# Substitutions in a minibinder against the glycine cleavage system H protein

The binder covered a surface of β-strands and adjoining loops on the glycine cleavage system H protein from Alphaproteobacteria. Acidic side chains lay there alongside small hydrophobic ones, chiefly valine and alanine.

Target sequence: MSIVRFNDNHQWVRLDGSEAVVGITDYAQTQLGEIVHVDLPQVGKRVEQAREVAAIESVKVANELLAPLSGEVTGVNTALNDDPAKINGDPMGKGWLFKLRLADAKEFDALLDEEAYKRFVNALGTTNL

Starting minibinder, 92 residues: SYADYFNEEELRIVKRMGKYLAGLVKYYIKKNGLEDNEKVKKLYKYLKEQAPEKVGKEFIKNGVDPYDKEQRQKAVDFLKKENIELIEKAAQ

Computed backbone of the complex, before any changes:
Amino acid sequence: MSIVRFNDNHQWVRLDGSEAVVGITDYAQTQLGEIVHVDLPQVGKRVEQAREVAAIESVKVANELLAPLSGEVTGVNTALNDDPAKINGDPMGKGWLFKLRLADAKEFDALLDEEAYKRFVNALGTTNL
Amino acid sequence: SYADYFNEEELRIVKRMGKYLAGLVKYYIKKNGLEDNEKVKKLYKYLKEQAPEKVGKEFIKNGVDPYDKEQRQKAVDFLKKENIELIEKAAQ
């Protein structure tokens, strides 16, 4: 059984046993616009939470992606090399970016569940002072 | 060679920006219905192959810091406009 959690950088993480699959949310792909290139990590790379792991380039902007969790890269979505717009069309499915073997399960437990993430995104549209 | 002006990490960024430039031009071609134009297809193949070197040369010419997101975006946007003008001429 898989569990999906989110961070405040608009990344989703689906954990299924020891495998974490990482992508960006629908909110993120909407804000970025049409994605034209991705720079994915090499399988076997060890990454630390909050350090650069990938990049997404859109018609609007080129941004680095920070690792949502610490671990080792175990897979990358090579289909995105030829068709990065899969991220726009199916960000939570075919648009997945890379997979991690987690180093620290507590990092995942600290991520936002879906309800907390929806509240976070809704607050971004609010102009409360 | 343009590559000699950059250390390993800087060169990686330059090559990434070249692929980004090619992606932007490809998007323009698709958006404007030019995918099946034979002159455009031939020109795009050439522009895609040259994109990393063009980015590298532009960085050298203008003293662009590869680590500076704003500077490199400005350089890519300039090269995008230049490449699109070539695509438009080929499409006529």

In the starting design, binder helix 1 ran from target Asp39 and Glu52 to target Val36 and Val59, while helix 3 met target Glu64. Each mutant was made from the best design so far, the incumbent, and compared with it. All structures were predicted, and each effect came from comparing modelled interfaces rather than from measurement.

## L24I/Y27F

Binder Leu24 and Tyr27, on helix 1, both rested against target Val36 and Val59, and the tyrosine also reached target Glu34. The L24I/Y27F mutant was predicted to bind the target worse. It could not be placed reliably, so no contacts explained the cost of these conservative substitutions.

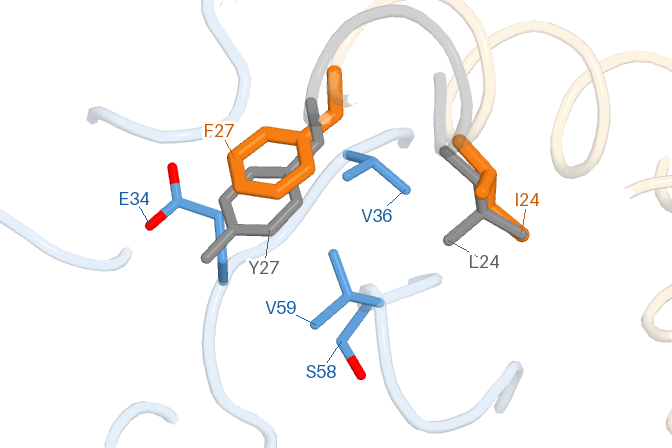
L24I/Y27F near target Glu34, Val36 and Val59, with old side chains in gray, new ones in orange and target residues in blue. Throughout, dashed lines are the polar contacts of just the one model drawn; the discussion ignores those that don't recur across predictions.

## Y20Q/L24I

Binder Tyr20, on helix 1, lay against target Val36, Glu57 and Ala62 and hydrogen-bonded to the Ser58 backbone, while binder Leu24 touched target Val36 and Val59. The verdict on Y20Q/L24I was likely better binding, and it became the incumbent.

Gln20 gave up target Val36 but added a hydrogen bond to the target's Val61 backbone, and Ile24 touched only target Val59. Binder Met17 and Arg72 gained contacts with target Ala62, and binder Lys19 paired with target Asp39. A slim amide that both donates and accepts hydrogen bonds may have suited this exposed backbone, although its effect was not isolated.

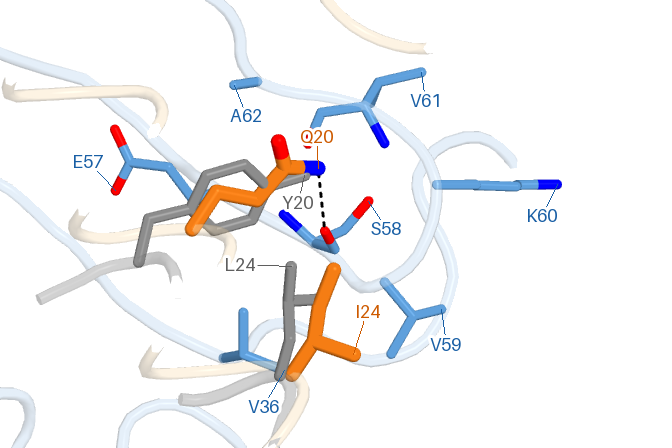
Y20Q/L24I beside target Val36 and the stretch from Glu57 to Ala62.

## Q20R/I24L

This mutant put arginine in place of binder Gln20, which bonded to the backbone of target Ser58 and Val61, and returned Ile24, against target Val59, to leucine. Under Q20R/I24L, predicted binding was far worse. No dependable arrangement emerged. Arginine may have been too long to reproduce the close backbone bonding of glutamine.

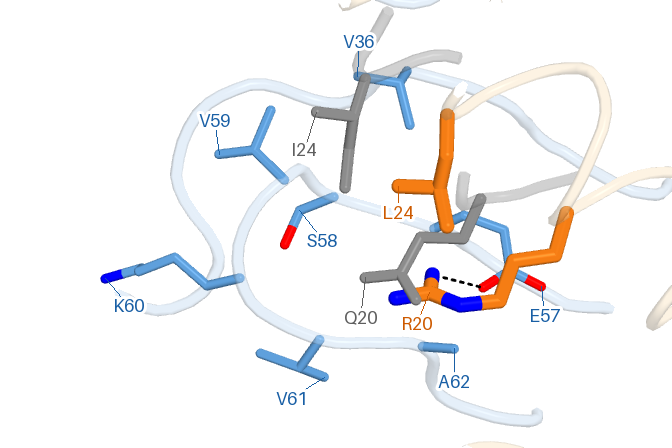
Q20R/I24L with target Ser58, Val59 and Val61.

## R16H/Y27Q

Binder Arg16, on helix 1, formed salt bridges with target Glu52, Glu57 and Glu64, while Tyr27 covered target Glu34, Val36 and Val59. Following R16H/Y27Q, the binder was expected to bind more weakly.

It adopted a different pose. Binder His16 hydrogen-bonded to target His10 and touched the target's own Tyr27 and Leu124, while binder Gln27 met the target's Ser58 backbone, Lys60 and Val61. Losing the positive charge probably released the helix from the acidic cluster.

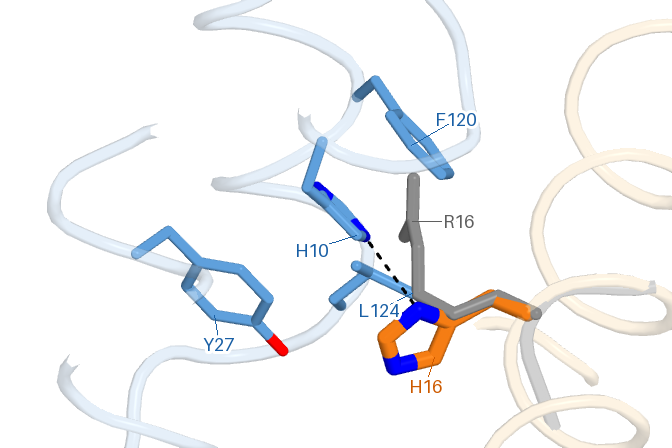
R16H near target His10, Tyr27 and Leu124, with the old binder laid onto the new pose.

## I24M/Y27E

Binder Ile24 and Tyr27 shared target Val59, with the ring extending to target Glu34 and Val36. I24M/Y27E left the modelled hold far looser than the incumbent's. The complex was too uncertain to supply contacts, but a carboxylate near target Glu34 could have introduced repulsion while removing hydrophobic cover.

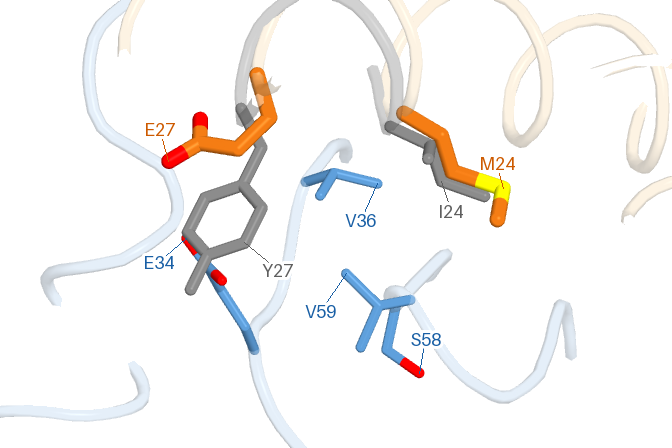
I24M/Y27E beside target Glu34, Val36 and Val59.

## E9I/R72K

Binder Glu9, on helix 1, sat near the like charge of target Glu52. Binder Arg72, on helix 3, paired with target Glu64 and hydrogen-bonded to the target's Ala62 backbone. The E9I/R72K mutant was predicted to bind far worse. Neither new residue kept a steady target contact. Lysine preserved the charge, which suggested that arginine's reach and multiple hydrogen-bond donors mattered, though Ile9 may have contributed.

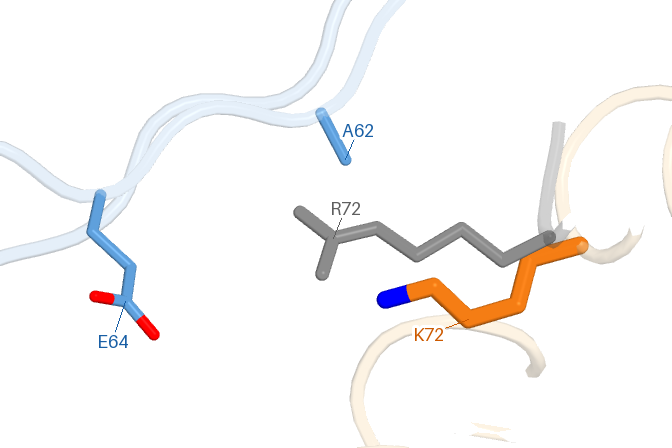
R72K with target Ala62 and Glu64.

## Q20Y/Y27H

Tyrosine returned in place of binder Gln20, which bonded to the target backbone, and histidine replaced Tyr27 over target Glu34, Val36 and Val59. In short, Q20Y/Y27H likely meant much worse binding. No credible placement was found. Loss of the amide and a smaller, more polar ring over the valines were both plausible causes.

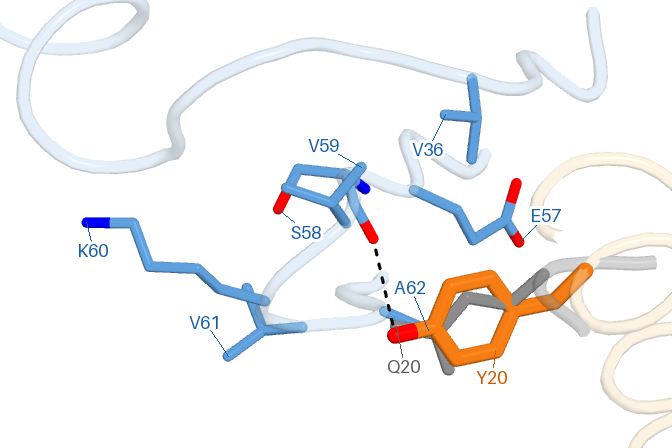
Q20Y near target Val36, Glu57, Ser58 and Ala62.

## E9Q/R12H

Both of these helix 1 positions faced target Glu52, binder Glu9 as a nearby like charge and Arg12 through a salt bridge. Under E9Q/R12H, computed binding was better, and both substitutions were carried forward.

Gln9 made no persistent contact, and His12 hydrogen-bonded to target Glu52. Binder Arg16 gained packing against target Ala62 and Glu64 but lost its salt bridge to target Glu57. Relief of repulsion may have helped, although removing the same charge had not sufficed in E9I/R72K.

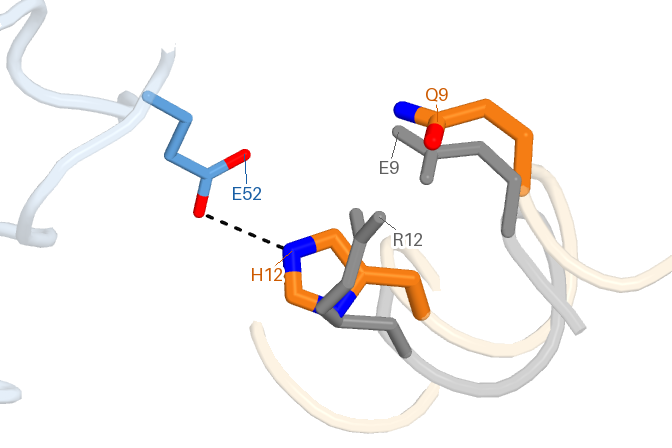
E9Q/R12H beside target Glu52.

## R16W/R72V

Binder Arg16 now bridged target Glu52 and Glu64, and binder Arg72 bonded to the backbone of target Ala62. Following R16W/R72V, the binder was predicted to bind much more weakly. Its position was unresolved, plausibly because two hydrophobic side chains could not satisfy the carboxylates and backbone that the arginines had engaged.

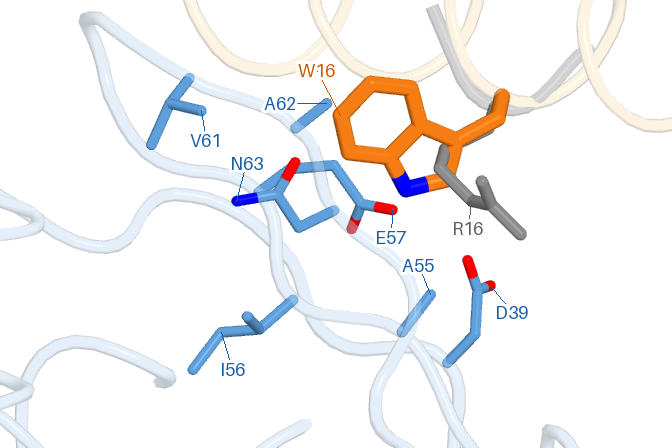
R16W laid onto the earlier design's pose, near target Asp39, Ala55 and Glu57.

## R16Y/Y27F

Besides its salt bridges, binder Arg16 lay along target Ala55 and Glu57, while Tyr27 touched target Glu34, Val36 and Val59. R16Y/Y27F left the predicted hold far looser. There was no trustworthy complex to inspect. Loss of charge at position 16 seemed a likelier cause than loss of a hydroxyl at position 27.

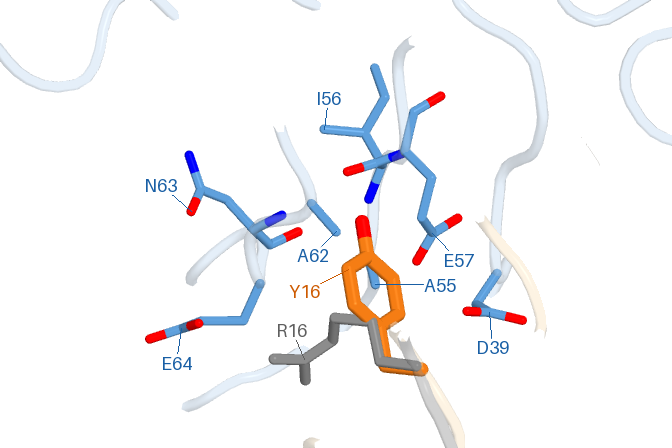
R16Y superposed on the earlier design's pose, with target Ala55, Glu57 and Glu64.

## R16V/R72V

Valines replaced binder Arg16, among the target's glutamates, and Arg72, at the backbone of target Ala62. The R16V/R72V mutant was computed to bind far worse, and it lacked a well-defined pose. Because small and large replacements at position 16 fared alike alongside R72V, the missing arginines offered a better explanation than crowding.

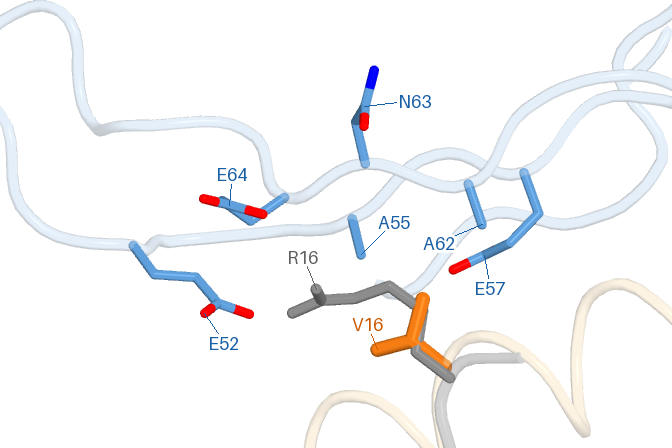
R16V laid onto the earlier design's pose, beside target Glu52, Glu57 and Glu64.

## M17R/G23W

On helix 1, binder Met17 rested on target Ala62, and Gly23 only grazed target Val36. The outlook for M17R/G23W was likely much worse binding. Its contacts could not be established. A charge at a nonpolar contact, or an indole where there had been no side chain, could have prevented close approach.

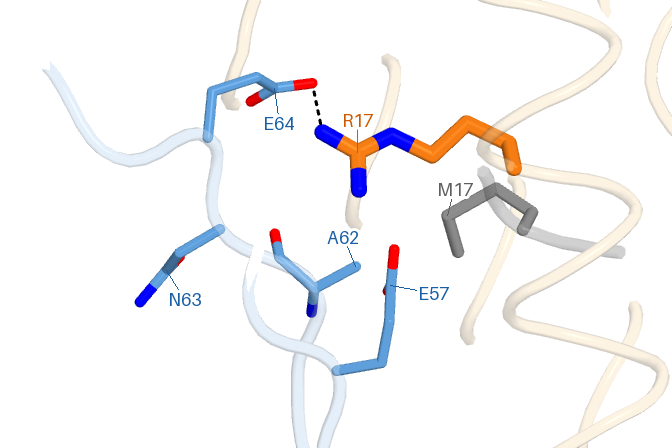
M17R near target Glu57, Ala62 and Glu64.

## Y27F/F78K

Binder Tyr27 covered target Glu34, Val36 and Val59, whereas Phe78, on helix 3, had no lasting target contact. Under Y27F/F78K, predicted binding was better, and this mutant became the incumbent.

Phe27 retained target Glu34 and Val59, and Lys78 did not engage the target. Binder His12 switched its hydrogen bond from target Glu52 to Asp39, and binder Arg16 exchanged its salt bridge with target Glu52 for one with Glu57. The hydroxyl thus appeared dispensable here. Y27F had also occurred in two poorer mutants, however, so the gain may have depended on an indirect effect of Lys78.

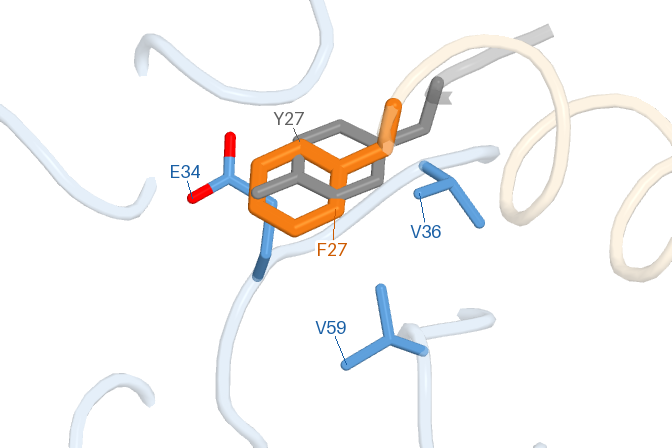
Y27F with target Glu34, Val36 and Val59.

## D36K/N83W

Neither binder Asp36, in a loop, nor binder Asn83, on helix 3, touched the target consistently. Following D36K/N83W, the binder was expected to bind more weakly. The new residues also stayed clear, but binder His12 and Arg16 turned from target Asp39 back to Glu52. The contacts did not explain how this change arose.

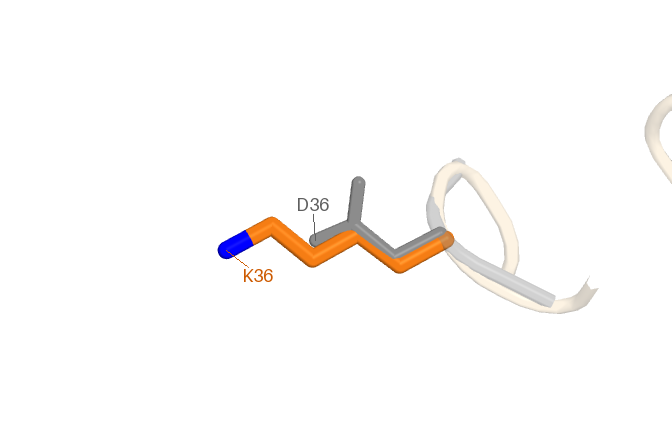
D36K with the old binder laid onto the new pose and no target residue close enough to draw.

## R72Y/Q73P

On helix 3, binder Arg72 engaged target Glu64 and the Ala62 backbone, while binder Gln73 leaned on target Lys60. R72Y/Q73P left the computed hold far looser. The binder could not be positioned with certainty. Tyrosine could not supply the salt bridge, and proline may also have distorted the helix.

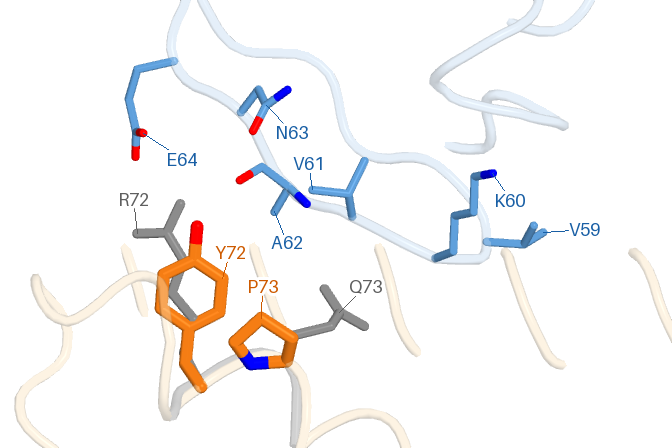
R72Y/Q73P laid onto the earlier design's pose, near target Lys60, Ala62 and Glu64.

## K19R/I24M

Binder Lys19 and Ile24, on helix 1, touched target His37 and Val59, respectively. The K19R/I24M mutant was predicted to bind far worse.

Both contacts survived, and Arg19 added a salt bridge to target Asp39. Binder His12 and Arg16, however, left that aspartate for target Glu52, and Arg16 also lost target Ala55. Arg19 may have displaced its neighbours, although this hardly accounted for so large a decline.

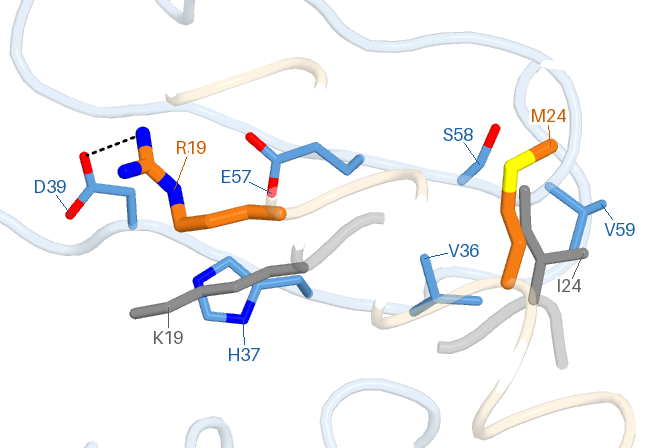
K19R/I24M with target His37, Asp39 and Val59.

## K19S/R72N

Shorter, neutral residues replaced binder Lys19, against target His37, and binder Arg72, at target Ala62 and Glu64. In brief, K19S/R72N likely meant far worse binding. The pose shifted, with Ser19 still touching target His37 but Asn72 making no stable contact. Binder His12 and Arg16 lost target Asp39, and the salt bridge to target Glu57 disappeared. Asparagine was probably too short to secure helix 3.

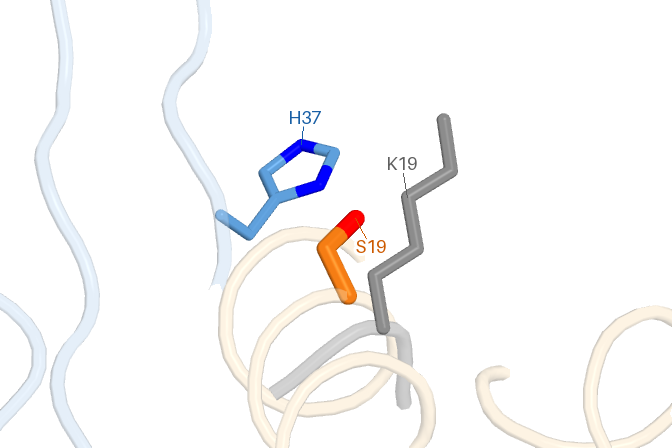
K19S beside target His37.

## M17W/Q20Y

Binder Met17 contacted target Ala62, while Gln20 lay against target Glu57 and bonded to the Ser58 backbone. Under M17W/Q20Y, modelled binding was far worse. No reliable pose resulted. Two large rings one helical turn apart may have held the helix off the target.

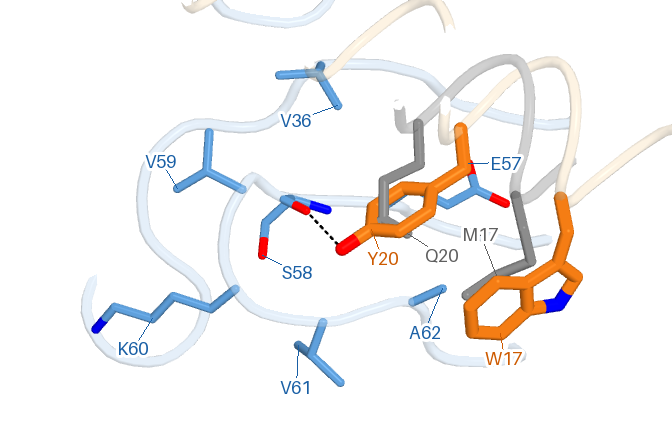
M17W/Q20Y near target Glu57, Ser58 and Ala62.

## The design carrying E9Q/R12H/Y20Q/L24I/Y27F/F78K

The best design combined Y20Q/L24I, E9Q/R12H and Y27F/F78K. It was predicted to bind far better than the starting design, and its interface was modelled with confidence.

Final sequence: SYADYFNEQELHIVKRMGKQLAGIVKFYIKKNGLEDNEKVKKLYKYLKEQAPEKVGKEFIKNGVDPYDKEQRQKAVDKLKKENIELIEKAAQ

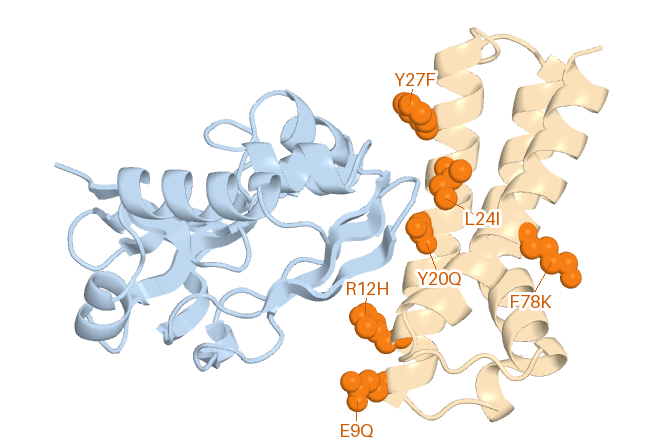
The whole final complex, with the target in pale blue, the binder in pale orange and side chains that differ from the start as orange spheres.

## What the target asked of a binder

The predictions favored arginine at binder positions 16 and 72. Arg16 paired with target Glu57 and Glu64, and Arg72 joined target Glu64 to the Ala62 backbone. Every mutant lacking either fared worse, even with lysine at position 72. Nearby, the preferred combination was a neutral Gln9 with His12, which hydrogen-bonded to target Asp39.

Further along helix 1, the predictions favored moderate size and matching polarity: Met17 on target Ala62, Lys19 on target His37, Gln20 at the backbone of target Ser58, and hydrophobic Ile24 and Phe27 over target Val59. On helix 3, binder Lys69 and Gln73 added contacts with target Asn63 and Lys60.

Because substitutions came in pairs, single-residue preferences remained inferences. Within that limit, the predictions argued against replacing either arginine, placing arginine or large rings at binder positions 17 and 20, or making position 27 more polar. They also disfavored the mutants carrying arginine or serine at position 19, tryptophan at 23, methionine at 24 or proline at 73.